Interviewer: What is the target?

Designer: It is a protein containing a C-terminal domain of the kind found in DnaA, the bacterial initiator of chromosome replication.

Interviewer: The target sequence is: MELEYLIKKVNKHFNCDITQNSRERELVMARAVYFWLAKYTSKKSMKKIGAAVGRDHASVVYALSNLDNWIKWDDFFRVDFETLKMIVLSSYETEKITAESLLYKYNNLVIENDVLKKQLKKYQK

The binder, a nanobody, starts as: DVQLVESGGGLVHPGGSLRLSCAASGRTSSIKTMGWFRQAPGKDREFVAAIKLSNGLTYYADSVQGRFTISRDNDKNSVYLQMNSLKPEDTAVYYCAATEKFILFRGAERYDYWGRGTQVTVSS

Predicted starting complex, target first:
Amino acid sequence: MELEYLIKKVNKHFNCDITQNSRERELVMARAVYFWLAKYTSKKSMKKIGAAVGRDHASVVYALSNLDNWIKWDDFFRVDFETLKMIVLSSYETEKITAESLLYKYNNLVIENDVLKKQLKKYQK
Amino acid sequence: DVQLVESGGGLVHPGGSLRLSCAASGRTSSIKTMGWFRQAPGKDREFVAAIKLSNGLTYYADSVQGRFTISRDNDKNSVYLQMNSLKPEDTAVYYCAATEKFILFRGAERYDYWGRGTQVTVSS
């Protein structure tokens, strides 16, 4: 996904500007959500991901390393993160639905069906 | 400044319903989230529900989840709390609250503006 698109989504969700030069906790936390989404959905380096919002590589590492704790201990922030993640990833997954994903699901269902058929034959005899 | 005015409180029997309203006035453009707290006699204020004004995302205390619904009308700078299946333990003064912060935390200290409160009494 393009970094500018992710920046716009995070800014809209939180009603803020993550490109501001500020260390305020709210902005640090909102940028961490952007960093996570960009790392998960783009092929960009952490240096490029940080530069798009005026932050260096160290700031990206710091924010990502703390993100798990913030979502673990703050259920309101966890709701914010999971909601935006669902919105962004549903768009991403819709565009990335592939024959490989469908084939994987098909193969798992075939295996399950075969197991159930064998179980049914056991009772039929 | 921002003023918050609650309405809709009253006396109901257990299992009944009430709808609370909160209208915001003044410099409301900076408000990011509005919500409800309640305070029973001798207890601290507790979080009930909140809604982000920008995207409609809602947050509920476990004790009210599934029974209460918060909603907004941004054109009227108002939020509403629909309270269903009311229990005696829901008896409290209900306060409307608002904050300029865009990331929410639990706790009354995070909210910048408060209404005067409206009494809700659930009794047989």

Where is the site?

Designer: It is a mostly helical surface spanning target residues 9 to 16, 26 to 30 and 74 to 87. Numbering is sequential along each chain, not an antibody scheme. All structures and binding effects here are computed, and none is measured at the bench. The starting nanobody, our first baseline, has no reliable docking position.

Interviewer: What happens with binder Phe102 to Gly and Phe105 to Lys, in CDR3?

Designer: Predicted affinity falls. The pose stays uncertain, so contacts cannot explain why, and neither mutation can be singled out.

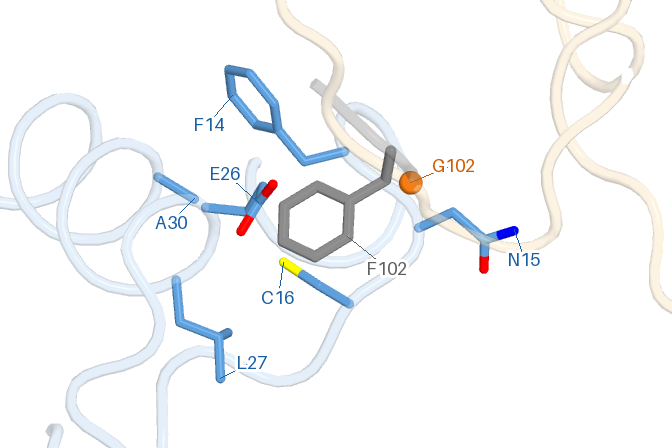
Phe102 to Gly near target Phe14, Cys16, Glu26 and Leu27, with the old side chain gray, the new orange and the target blue. The close-ups each come from a single predicted structure, whose polar contacts are dashed; the text goes by what most predictions agree on, which may be fewer bonds.

Interviewer: And Phe102 to Ile?

Designer: Predicted affinity is about unchanged. Ile102 now finds a place against target Cys16, Glu26 and Leu27, but the baseline stays.

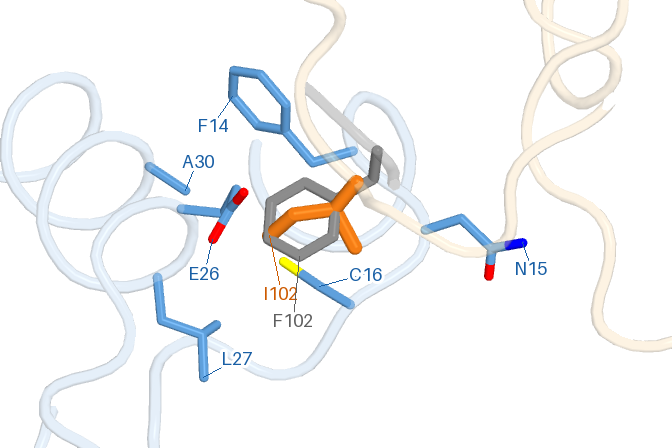
Phe102 to Ile, with target Cys16, Glu26 and Leu27.

Interviewer: Next door, Ile103 to Ala?

Designer: That variant is disfavored by the calculation. Alanine offers less hydrophobic surface, but without a dependable pose before or after, the cause is unclear.

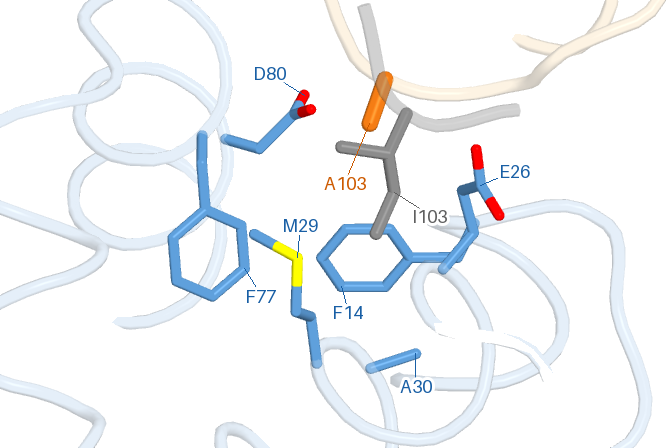
Ile103 to Ala, with target Phe14, Met29 and Phe77.

Interviewer: What about Lys52 to Arg, in CDR2?

Designer: Predicted affinity rises sharply. The pose becomes well defined, with Arg52 lying against target Phe14 and forming a salt bridge to Asp80. Lysine is positive too, so the advantage probably lies in arginine's flat guanidinium group, which suits both a carboxylate and an aromatic neighbor. This becomes the baseline.

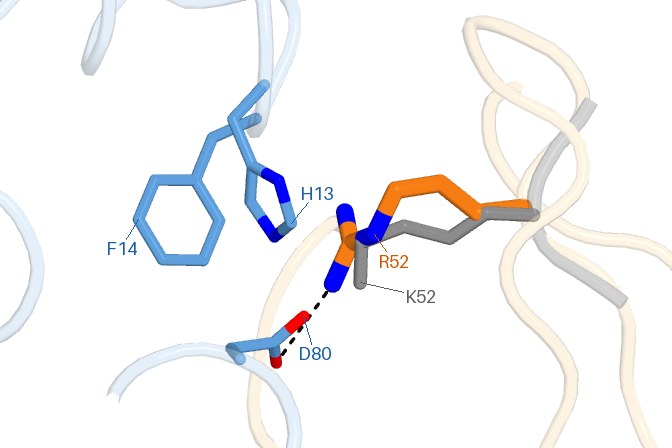
Lys52 to Arg, with target His13, Phe14 and Asp80.

Interviewer: Then Ser54 to Leu, in the same loop?

Designer: The prediction is roughly level, so serine stays. Position 54 trades a hydrogen bond to the target's His13 backbone for contact with Asn15. Elsewhere, gains such as a salt bridge from binder Arg110 to target Glu26 may offset losses at binder Asn55 and Leu57.

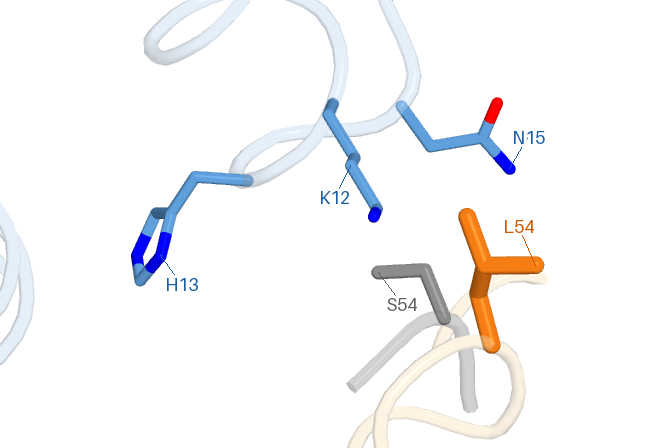
Ser54 to Leu, with target Lys12, His13 and Asn15.

Interviewer: How does Phe102 to Trp fare?

Designer: It comes out far behind in the prediction. Phe102 nestles among target Phe14, Cys16, Glu26 and Leu27, its backbone hydrogen-bonded to Glu26. With tryptophan the pose becomes unreliable, suggesting that the double ring is too bulky.

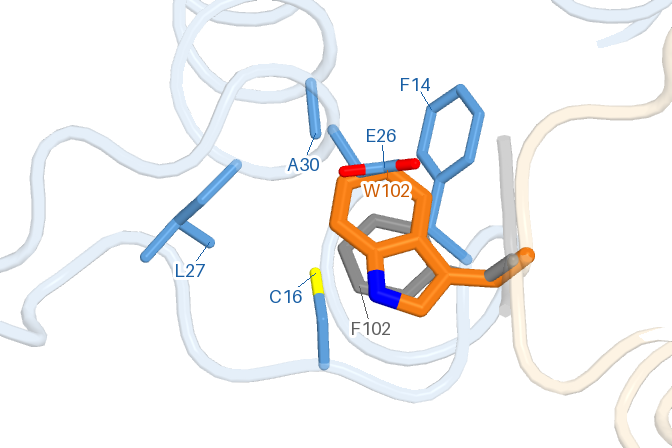
Phe102 to Trp, with target Phe14, Cys16, Glu26 and Leu27.

Interviewer: Ile103 to Leu together with Leu104 to Ile?

Designer: Predicted affinity increases, and both are carried forward. Leu103 loses contact with target Ala30 but keeps Phe14, Glu26, Met29, Phe77 and the backbone hydrogen bond to Glu26. Position 104 moves from target Arg25 and Met29 to Phe76. Only the branching changes, so a better shape fit is plausible, though either mutation could be responsible.

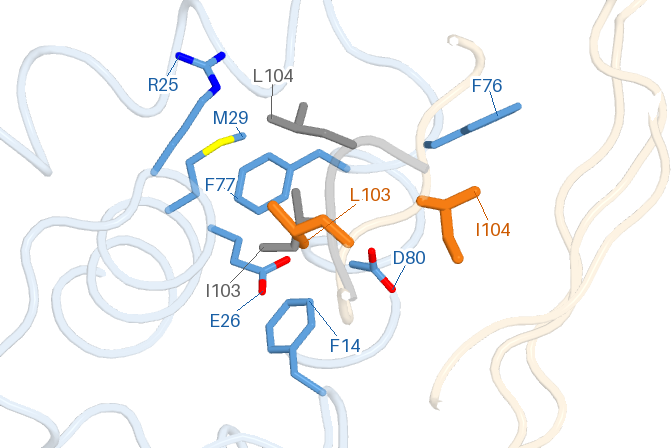
Ile103 to Leu and Leu104 to Ile, with target Phe14, Met29, Phe76 and Phe77.

Interviewer: What of Leu57 to Thr, in CDR2, with Phe102 to Gly?

Designer: Predicted affinity decreases steeply, and the pose is no longer trustworthy. In the baseline, Leu57 touches target Val79 and Phe102 fills the space around Phe14 and Leu27. Glycine would leave that space empty and loosen the loop, although the mutations are not separated here.

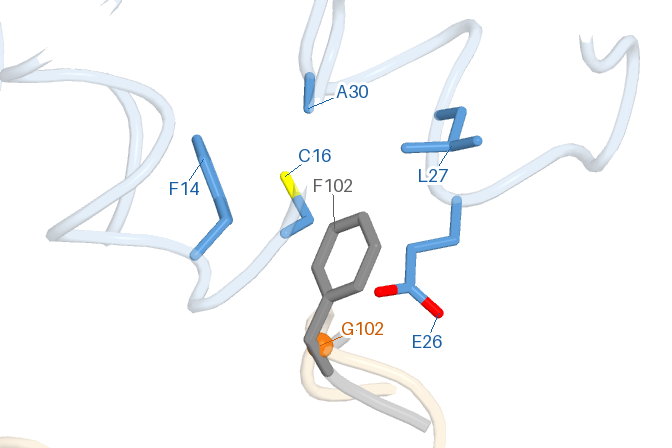
Phe102 to Gly, with target Phe14, Cys16, Leu27 and Ala30.

Interviewer: And Thr33 to Ala, in CDR1, with Leu57 to Thr and Phe102 to Leu?

Designer: The calculation favors this variant, our new baseline. Leu102 keeps phenylalanine's contacts except target Ala30, and Thr57 meets target His13 instead of Val79. Position 33 has no consistent contact either way. Binder Arg52 also settles against His13, and Ser54 hydrogen-bonds to the target's Lys12 backbone. Credit is shared, but Thr57 appears tolerated, which points to glycine as the previous variant's problem.

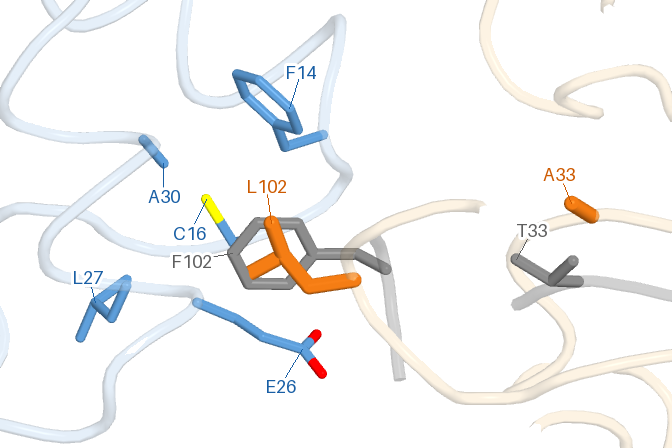
Phe102 to Leu and Thr33 to Ala, with target Phe14, Cys16, Glu26 and Leu27.

Interviewer: What does Leu103 to Arg do?

Designer: Predicted affinity falls a long way. Arginine gains a salt bridge to target Asp74, but leaves Phe14 and Phe77 and approaches the similarly charged Arg25. The new ion pair apparently cannot make up for lost hydrophobic contact and repulsion.

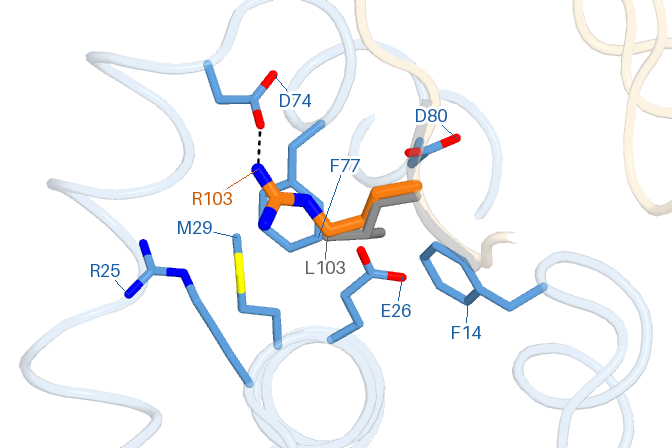
Leu103 to Arg, with target Phe14, Arg25, Asp74 and Phe77.

Interviewer: Asn55 to Tyr, in CDR2, with Phe105 to Arg?

Designer: The pair comes out ahead in the prediction and joins the baseline. Asn55 hydrogen-bonds to target His13, whereas the broader Tyr55 rests against Lys12, His13 and Ile87. Phe105 only grazes target Asp74 and Phe76, while Arg105 forms a salt bridge with Asp74. Either may help, even though Leu102 loses its backbone hydrogen bond to target Glu26.

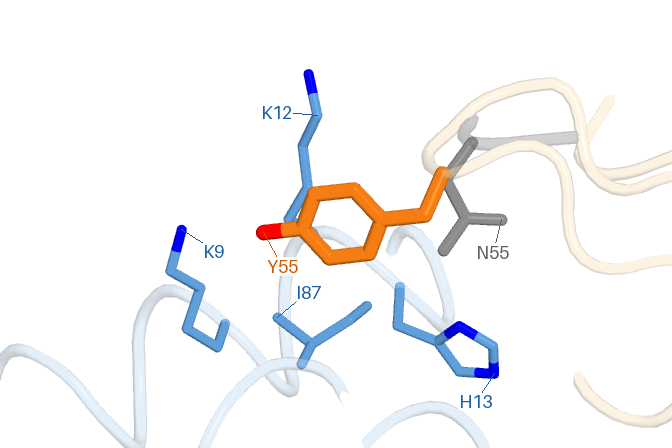
Asn55 to Tyr, with target Lys12, His13 and Ile87.

Interviewer: How about Ser54 to Lys with Leu102 to Phe?

Designer: The calculation strongly disfavors it. Ser54 hydrogen-bonds to the backbone of target Lys12 and His13, while Lys54 merely touches Asn15, and Arg52 loses a hydrogen bond to His13. Phe102 regains the backbone bond to target Glu26 but lacks leucine's contact with Phe14. Since earlier baselines accommodate phenylalanine, I suspect the lysine, without proof.

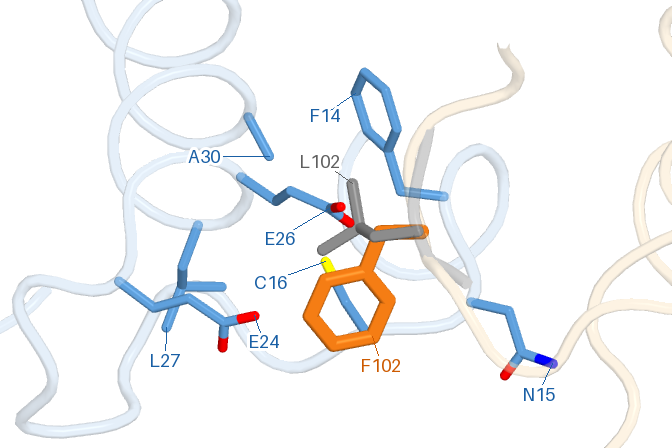
Leu102 to Phe, with target Phe14, Cys16, Glu26 and Leu27.

Interviewer: Ser54 to Tyr, Leu103 to Trp and, in CDR3, Arg110 to Asn?

Designer: There is a large decrease in predicted affinity. Tyr54 still hydrogen-bonds to target Lys12 but loses His13. Trp103 keeps leucine's neighbors without the backbone bond to target Glu26, and Asn110 gives up the salt bridge to that same glutamate. Any of these losses could contribute.

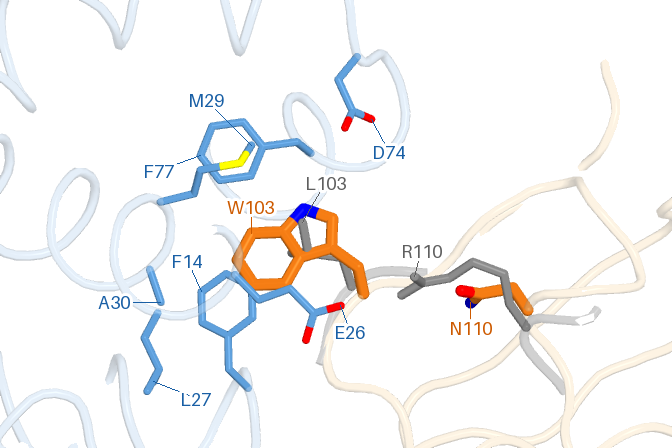
Leu103 to Trp and Arg110 to Asn, with target Phe14, Glu26, Met29 and Phe77.

Interviewer: What about Arg52 to Ala, Tyr59 to Phe in CDR2, and Leu102 to Ala?

Designer: Predicted affinity falls heavily, and the model cannot place the binder reliably. The mutations remove Arg52's salt bridge and Tyr59's hydrogen bond, both to target Asp80, plus most of the side chain that meets target Phe14 and Leu27 from position 102. Their separate costs are unknown.

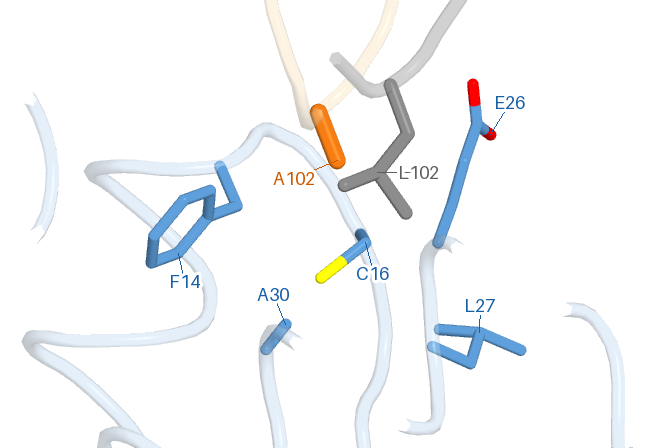
Leu102 to Ala, with target Phe14, Cys16, Glu26 and Leu27.

Interviewer: And Arg52 to Asn with Arg106 to Leu, in CDR3?

Designer: This variant lands far behind in the prediction. Asn52 hydrogen-bonds to the target's His13 backbone but loses Phe14 and Asp80. Leu106 still touches target Phe76 but cannot keep the salt bridge to Asp75. Removing positive charges from beside these aspartates is a likely cause.

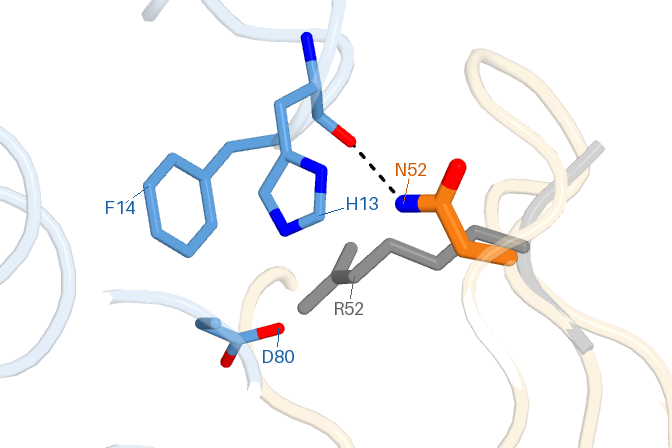
Arg52 to Asn, with target His13, Phe14 and Asp80.

Interviewer: Leu103 to Tyr with Arg105 to Tyr?

Designer: Predicted affinity decreases greatly. Tyr103 loses target Phe14 and the backbone bond to Glu26, while Tyr105 exchanges the Asp74 salt bridge for a hydrogen bond to Glu26. Poorer fit and lost charge may both matter.

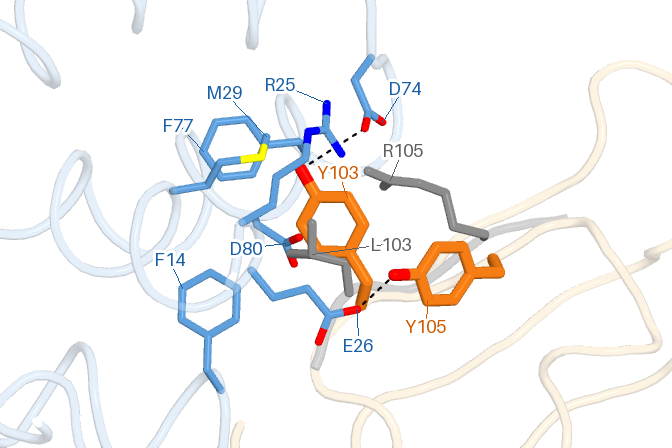
Leu103 to Tyr and Arg105 to Tyr, with target Phe14, Glu26 and Asp74.

Interviewer: Which design is best overall?

Designer: The baseline carrying Ala33, Arg52, Tyr55, Thr57, Leu102, Leu103, Ile104 and Arg105. Its modelled interface is confident, and its predicted affinity is far above the start's.

Its sequence is: DVQLVESGGGLVHPGGSLRLSCAASGRTSSIKAMGWFRQAPGKDREFVAAIRLSYGTTYYADSVQGRFTISRDNDKNSVYLQMNSLKPEDTAVYYCAATEKLLIRRGAERYDYWGRGTQVTVSS

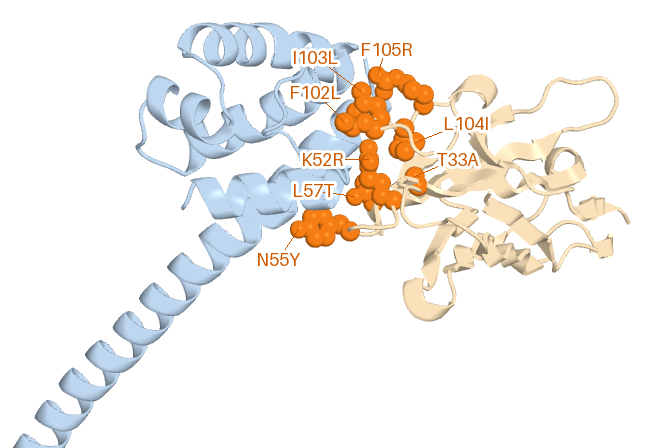
The whole complex, with the target pale blue, the binder pale orange and side chains that differ from the start as orange spheres.

Interviewer: So what does this target want from a binder?

Designer: The predictions favor arginine at binder position 52, the clearest single gain, engaging target Phe14 and Asp80 while Tyr59 also bonds to Asp80. They favor medium-sized hydrophobic side chains at 102 and 103, leucines in the best design, against target Phe14, Leu27, Met29 and Phe77, with Ile104 on Phe76. Around that core, binder Arg105, Arg106 and Arg110 pair with target Asp74, Asp75 and Glu26, and binder Ser54 and Tyr55 hold target Lys12 and His13.

The calculations argue against tryptophan at 102 and against alanine or arginine at 103. On weaker evidence, from combined mutations, they also disfavor tiny residues at 102, aromatics at 103, lysine or tyrosine at 54, and removing the arginines that meet the target's acidic residues.